# Fitting a nanobody around a target leucine

A leucine on a helix sits at the heart of this binding site, flanked by aromatic and charged side chains. It belongs to an archaeal polymerase nucleotidyl transferase domain-containing protein, and the binder is a nanobody. All structures here are computed models, and all binding outcomes are predictions rather than measurements.

Target: MGSPTDGLVRRLQRFRRKVAGRYKIERMILFGSYARGRTHRFSDVDLIVVSPRFRRKNISARASPLYLEWDLELPVDFLCYTPEEFEALSKRPSLVREALGEGITIPV

Starting nanobody: QLQLVESGGGLVQAGGSLRLSCTASGSAGNMGWFRQGPGKEREFVAVIRPTGGRKYYVDSVKGRFTISRDNAKNTLYLQMNSLKSEDTAVYYCAAVDEEDPDDVYWGKGTRVTVSS

The leucine is the target's Leu68, initially surrounded by the binder's Asn30, Phe34, Val47, Ala94, Val96 and Val104. Numbering is sequential, not an antibody scheme. Each trial modifies the template, the best design so far.

## Glycine 32 to aspartate, aspartate 102 to tyrosine

Is it true that these substitutions would leave binding unaffected? No, predicted binding drops sharply. The binder's Gly32 grazes target Leu68, and its Asp102 grazes target Arg22. The variant has no reliable pose. A charge beside the leucine may be costly, but either substitution could be responsible.

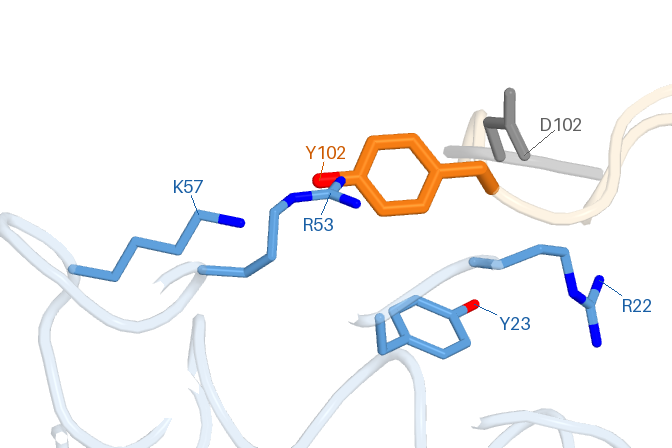
Aspartate 102 to tyrosine, overlaid on the template's pose, with the old side chain gray, the new orange, and target Arg22, Tyr23, Arg53 and Lys57 blue. Each close-up shows one of several predicted models, with close polar atoms joined by dashes; the discussion ignores those that don't recur across predictions.

## Arginine 54 to asparagine

Does binding get worse or better with asparagine here? Most likely neither, the prediction says. In the binder's CDR2 loop, Arg54 forms a salt bridge with target Glu73, whereas Asn54 only brushes Asp71 and Glu73. Contacts shift elsewhere too, but the bridge looks dispensable.

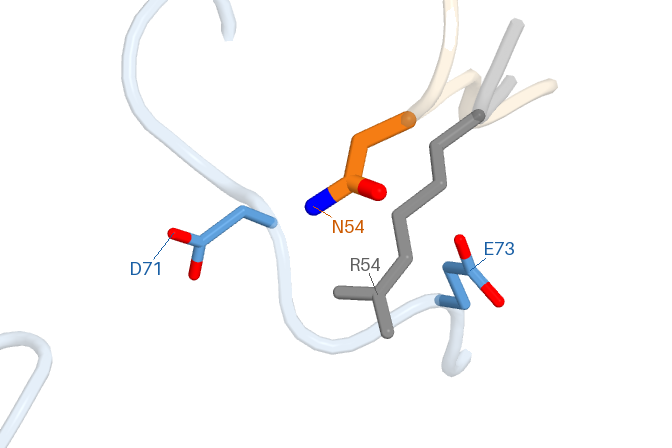
Arginine 54 to asparagine beside target Asp71 and Glu73.

## Arginine 54 to threonine, proline 101 to serine

Is this variant worse at binding than the template? No, they are predicted to be comparable. Thr54 rests against target Glu73 without a salt bridge. In CDR3, Ser101 loses proline's backbone hydrogen bond to target Arg22, at no evident net cost.

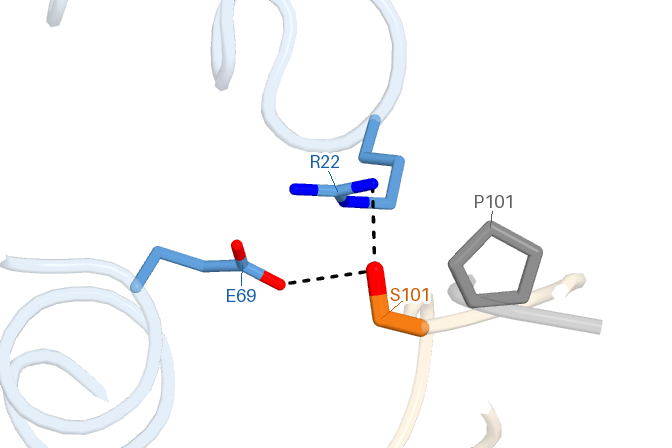
Proline 101 to serine near target Arg22 and Glu69.

## Arginine 54 to leucine

Would leucine make binding weaker or stronger? Probably neither; the predictions are roughly equal. Leu54 lies against target Asp71 and Glu73, again suggesting that this position needs no positive charge.

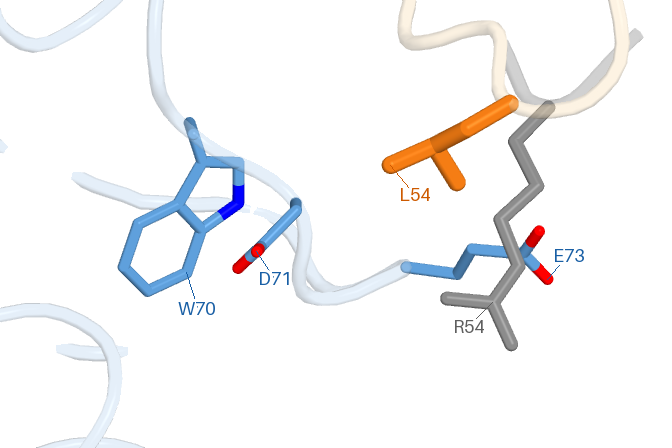
Arginine 54 to leucine with target Trp70, Asp71 and Glu73.

## Valine 47 to isoleucine, lysine 55 to arginine

Would this pair leave binding unaffected? No, computed binding falls steeply. The binder's Val47 touches target Leu68, while its Lys55 has no steady partner. Isoleucine's extra branched bulk might crowd the leucine, but without a dependable model the cause stays open.

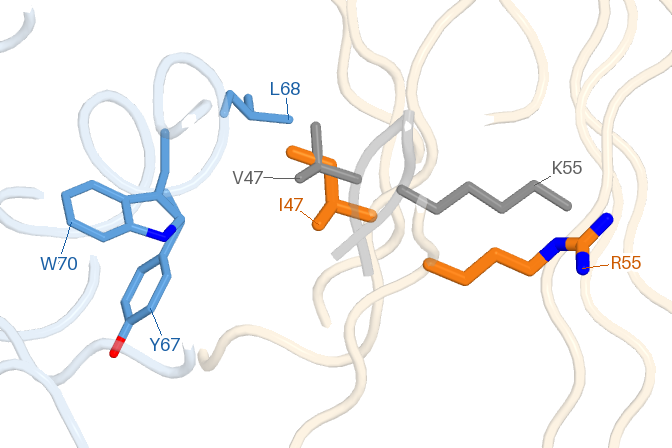
Valine 47 to isoleucine and lysine 55 to arginine, with target Tyr67, Leu68 and Trp70.

## Arginine 54 to lysine, tyrosine 56 to glutamate

Does binding get worse or better with these two? Worse, according to the prediction. The binder's Tyr56 covers target Trp70, Leu74, Pro75 and Val76 and hydrogen-bonds to the Val76 backbone. The variant cannot be placed confidently. Since lysine preserves the charge at 54, glutamate on this oily patch is the likelier culprit.

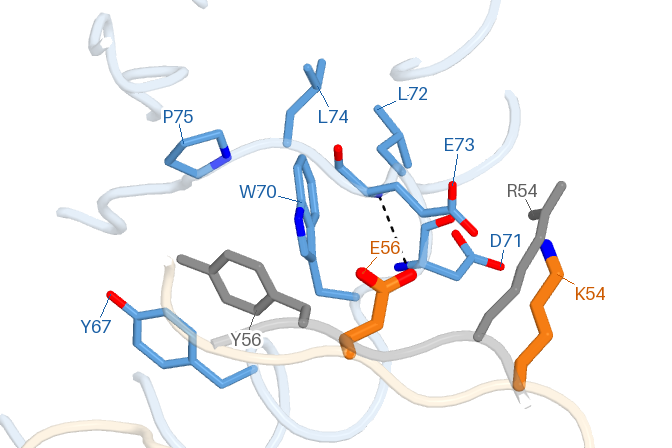
Arginine 54 to lysine and tyrosine 56 to glutamate near target Trp70, Glu73, Leu74 and Pro75.

## Asparagine 30 to arginine, methionine 31 to phenylalanine

Is this CDR1 variant worse at binding than the template? Yes, it is predicted to be worse. Arg30 keeps asparagine's hydrogen bond to the target's Leu68 backbone and adds salt bridges to Glu69 and Asp71, but approaches the positive Lys18. Binder residue 31 only skims Leu68 either way, and Pro101 loses its bond to target Arg22. Extra salt bridges do not guarantee a gain.

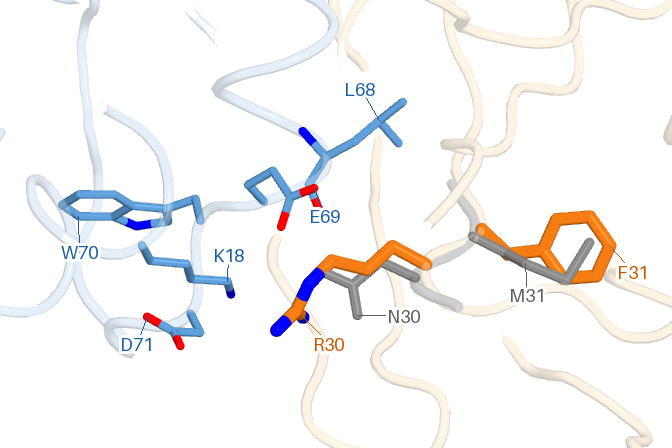
Asparagine 30 to arginine and methionine 31 to phenylalanine near target Lys18, Leu68, Glu69 and Asp71.

## Tyrosine 56 to isoleucine, valine 96 to proline

Would this variant bind more weakly or more strongly? More strongly, by prediction, and it becomes the template. Ile56 trades tyrosine's broad contacts for packing against target Glu73, while Pro96 keeps valine's contact with Leu68. Further along CDR3, Pro101 moves its backbone bond from target Arg22 to Tyr23, and Asp102 settles against Tyr23 and Arg53. Proline may shape the loop favorably, though neither substitution is tested alone.

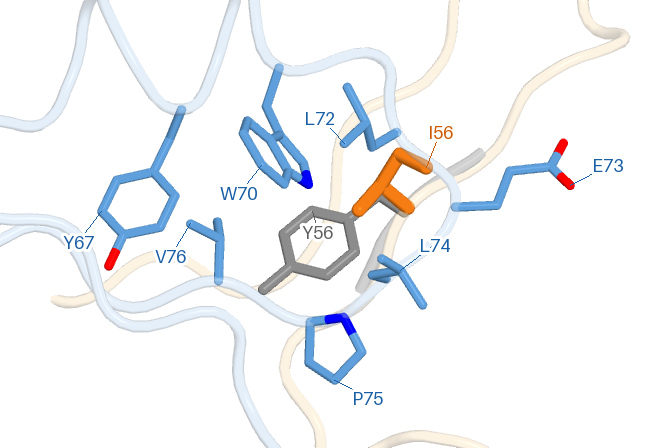
Tyrosine 56 to isoleucine with target Trp70, Glu73, Leu74, Pro75 and Val76.

## Glycine 32 to asparagine, arginine 49 to glycine

Is it true that these changes would leave binding unaffected? No, expected binding plunges, and no trustworthy pose emerges. Removing the binder's Arg49 should ease repulsion from target Lys18, but may loosen CDR2. Both variants replacing Gly32 fare badly, hinting at little room beside target Leu68, although each carries a second substitution.

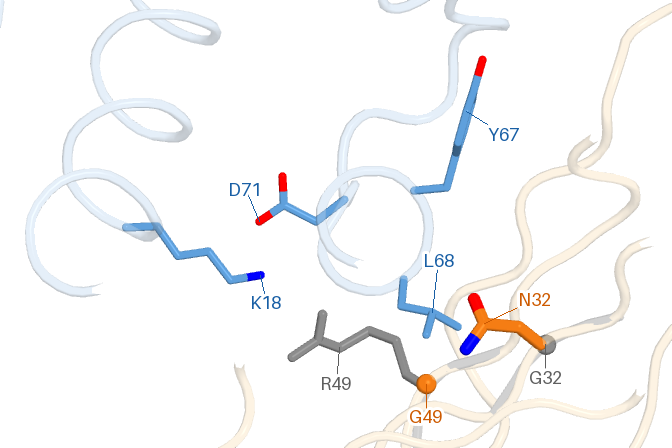
Glycine 32 to asparagine and arginine 49 to glycine, overlaid on the template's pose, with target Lys18, Tyr67, Leu68 and Asp71.

## Aspartate 102 to phenylalanine, valine 104 to tryptophan

Does binding get worse or better with these CDR3 aromatics? Much worse, the prediction says. In the template, Asp102 forms a salt bridge with target Arg53, and Val104 nestles against Ser64, Pro65 and Leu68. The rings may be too large, but there is no convincing pose to check.

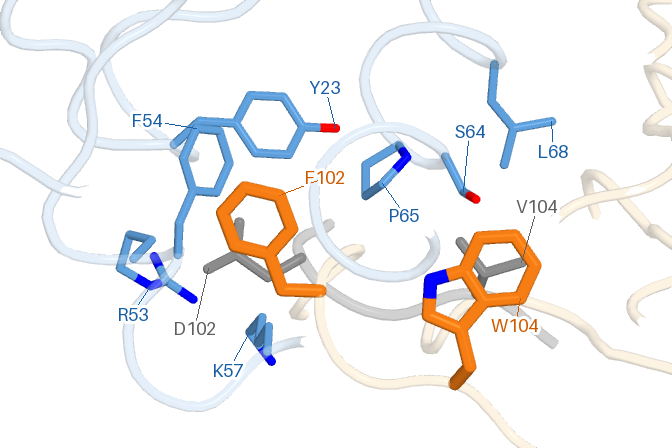
Aspartate 102 to phenylalanine and valine 104 to tryptophan near target Tyr23, Arg53, Pro65 and Leu68.

## Alanine 95 to tryptophan

Is the tryptophan variant worse at binding than the template? Yes, modeled binding is weaker. At the base of CDR3, both side chains hardly reach target Leu68. The binder's Ile56 loses touch with Glu73, so the added bulk may disturb the fit indirectly.

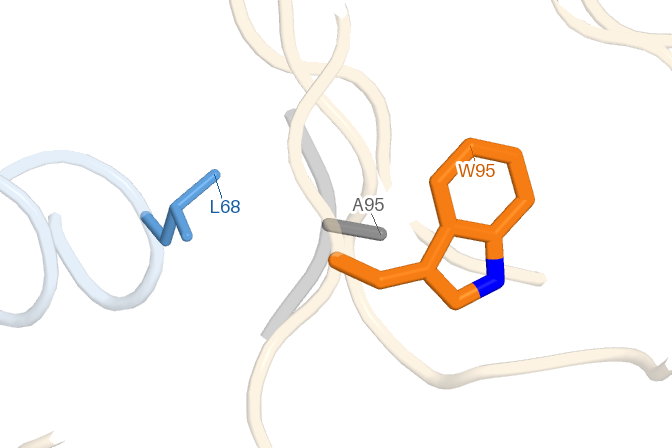
Alanine 95 to tryptophan near target Leu68.

## Isoleucine 56 to tyrosine, proline 101 to leucine

Would this pair weaken or strengthen binding? Probably neither; predicted binding is similar, and the template stays. Tyr56 meets target Trp70 instead of Glu73, and Leu101 bonds through its backbone to Arg22 instead of Tyr23. Restoring tyrosine without a net loss hints that Pro96 matters more to the earlier gain.

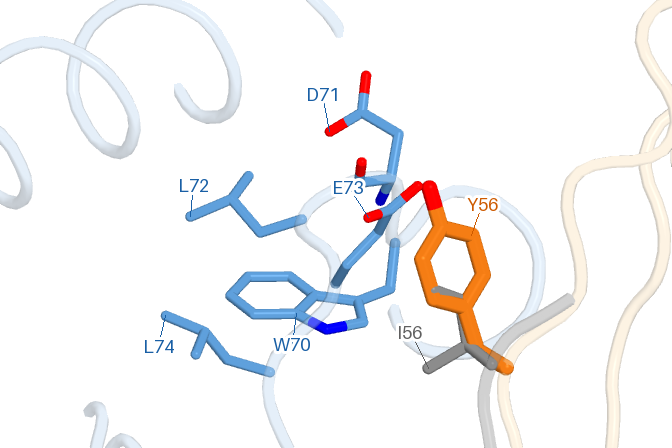
Isoleucine 56 to tyrosine with target Trp70, Glu73 and Leu74.

## Asparagine 30 to arginine, arginine 49 to lysine

Would these substitutions leave binding unaffected? Yes, essentially, in the prediction, so neither is kept. Arg30 hydrogen-bonds to the target backbone at Leu68 and Trp70. It brings a positive charge near target Lys18 just as the change at 49 takes one away, so the effects may cancel.

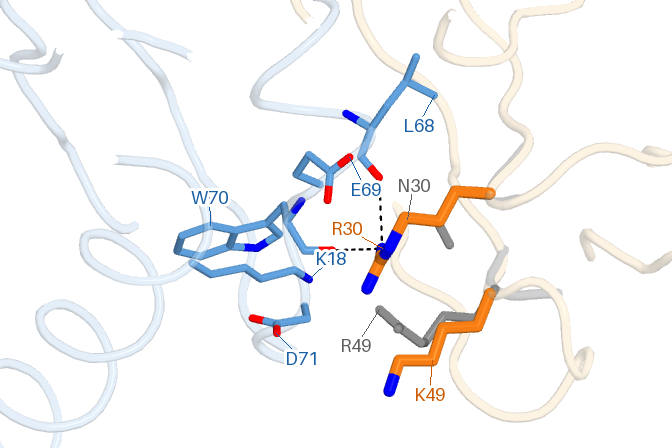
Asparagine 30 to arginine and arginine 49 to lysine near target Lys18, Leu68 and Trp70.

## Valine 47 to lysine

Does binding get worse or better with lysine here? Better, the prediction says, and Lys47 joins the template. Like valine, it touches target Leu68, but it also hydrogen-bonds to the Leu68 and Trp70 backbones and forms a salt bridge with Asp71. The binder's Arg49 no longer sits close to target Lys18. Unlike isoleucine, lysine is slender and ends in a charge, which apparently lets it slide past the leucine to oxygens beyond.

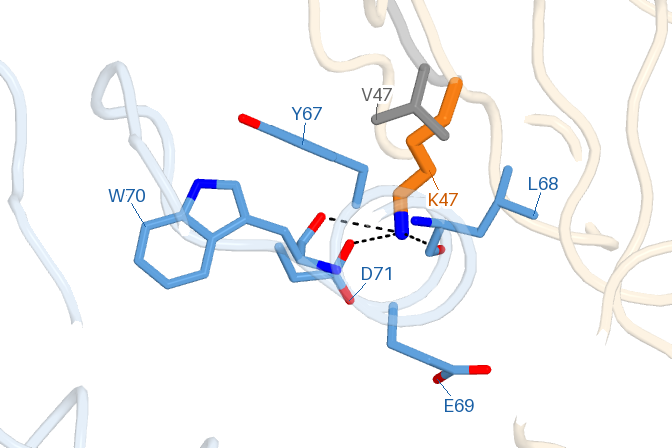
Valine 47 to lysine with target Leu68, Trp70 and Asp71.

## Aspartate 102 to threonine

Is the threonine variant worse at binding than the template? No, it is predicted to be better and is carried forward. Thr102 stays against target Tyr23 and replaces the Arg53 salt bridge with hydrogen bonds to Arg53 and Lys57. The binder's neighboring Asp103 gains a salt bridge to Lys57, which may help explain the improvement.

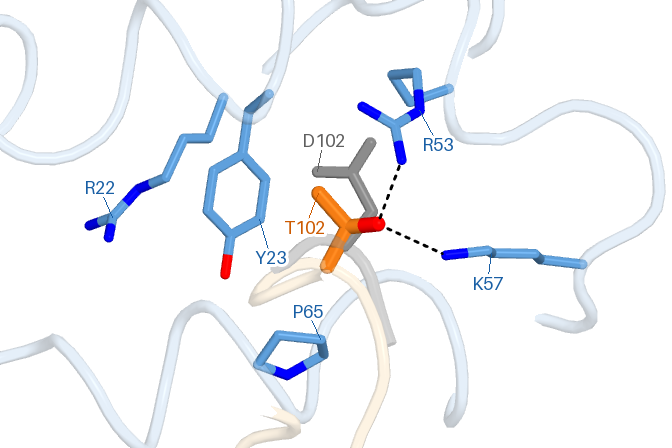
Aspartate 102 to threonine among target Tyr23, Arg53 and Lys57.

## Arginine 54 to isoleucine, threonine 102 to isoleucine

Would two isoleucines make binding weaker or stronger? Stronger, as computed, and both enter the template. Ile54 gives up the salt bridge to target Glu73 and leans on Asp71, while nearby Ile56 gains contact with Trp70. Ile102 exchanges hydrogen bonds for packing against target Tyr23, Arg53 and Phe54. Earlier tolerance at binder position 54 points toward Ile102 as the cause, without proving it.

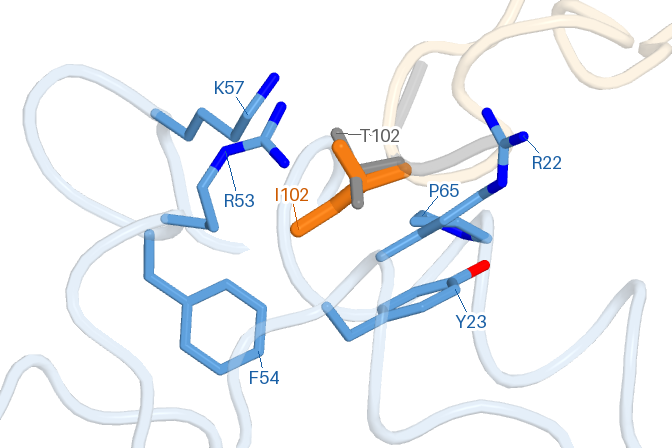
Threonine 102 to isoleucine among target Tyr23, Arg53, Phe54 and Lys57.

## Isoleucine 102 to aspartate

Is it true that restoring aspartate would leave binding unaffected? No, predicted binding drops, so Ile102 stays. Asp102 recovers its salt bridge with target Arg53 but loses Phe54, and the binder's Asp100 and Asp103 lose their bridges to Arg53 and Lys57. The loop seems better served when residue 102 packs and its neighbors supply the charge.

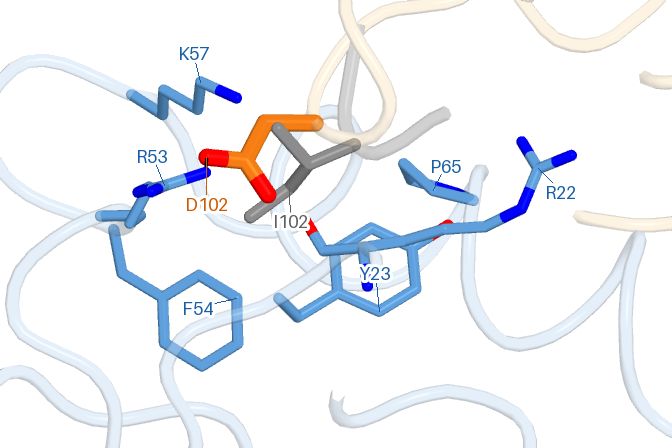
Isoleucine 102 to aspartate with target Tyr23, Arg53, Phe54 and Lys57.

## What this target wants

The best design carries Lys47, Ile54, Ile56, Pro96 and Ile102. It has a confidently modeled interface and is predicted to bind far better than the starting nanobody.

Final sequence: QLQLVESGGGLVQAGGSLRLSCTASGSAGNMGWFRQGPGKEREFVAKIRPTGGIKIYVDSVKGRFTISRDNAKNTLYLQMNSLKSEDTAVYYCAAPDEEDPIDVYWGKGTRVTVSS

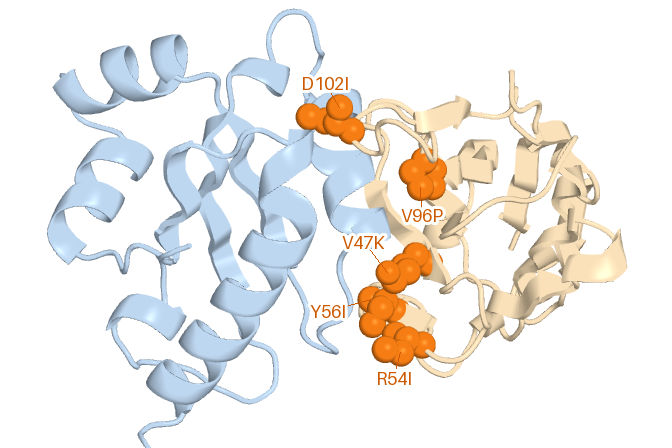
The final complex, with the target pale blue, the binder pale orange and the substituted side chains as orange spheres.

The predictions favor a snug hydrophobic cradle for the target helix bearing Ser64, Tyr67 and Leu68, built from the binder's Phe34, Phe44, Val104 and Trp106, with Asn30 bonding to the target backbone. Position 47 does best with lysine, which reaches backbone oxygens and target Asp71. Position 102 does best with a medium-sized hydrophobic side chain against target Tyr23 and Phe54, while Asp100 and Asp103 pair with Arg53 and Lys57. Proline at 96 may support that loop. Position 54 is permissive, and 56 accepts isoleucine or tyrosine.

The predictions disfavor tryptophan at 95 and aspartate at 102. Less certainly, because the substitutions come in pairs, they also argue against replacing Gly32 and against isoleucine at 47, glutamate at 56, and large aromatic rings at 102 or 104.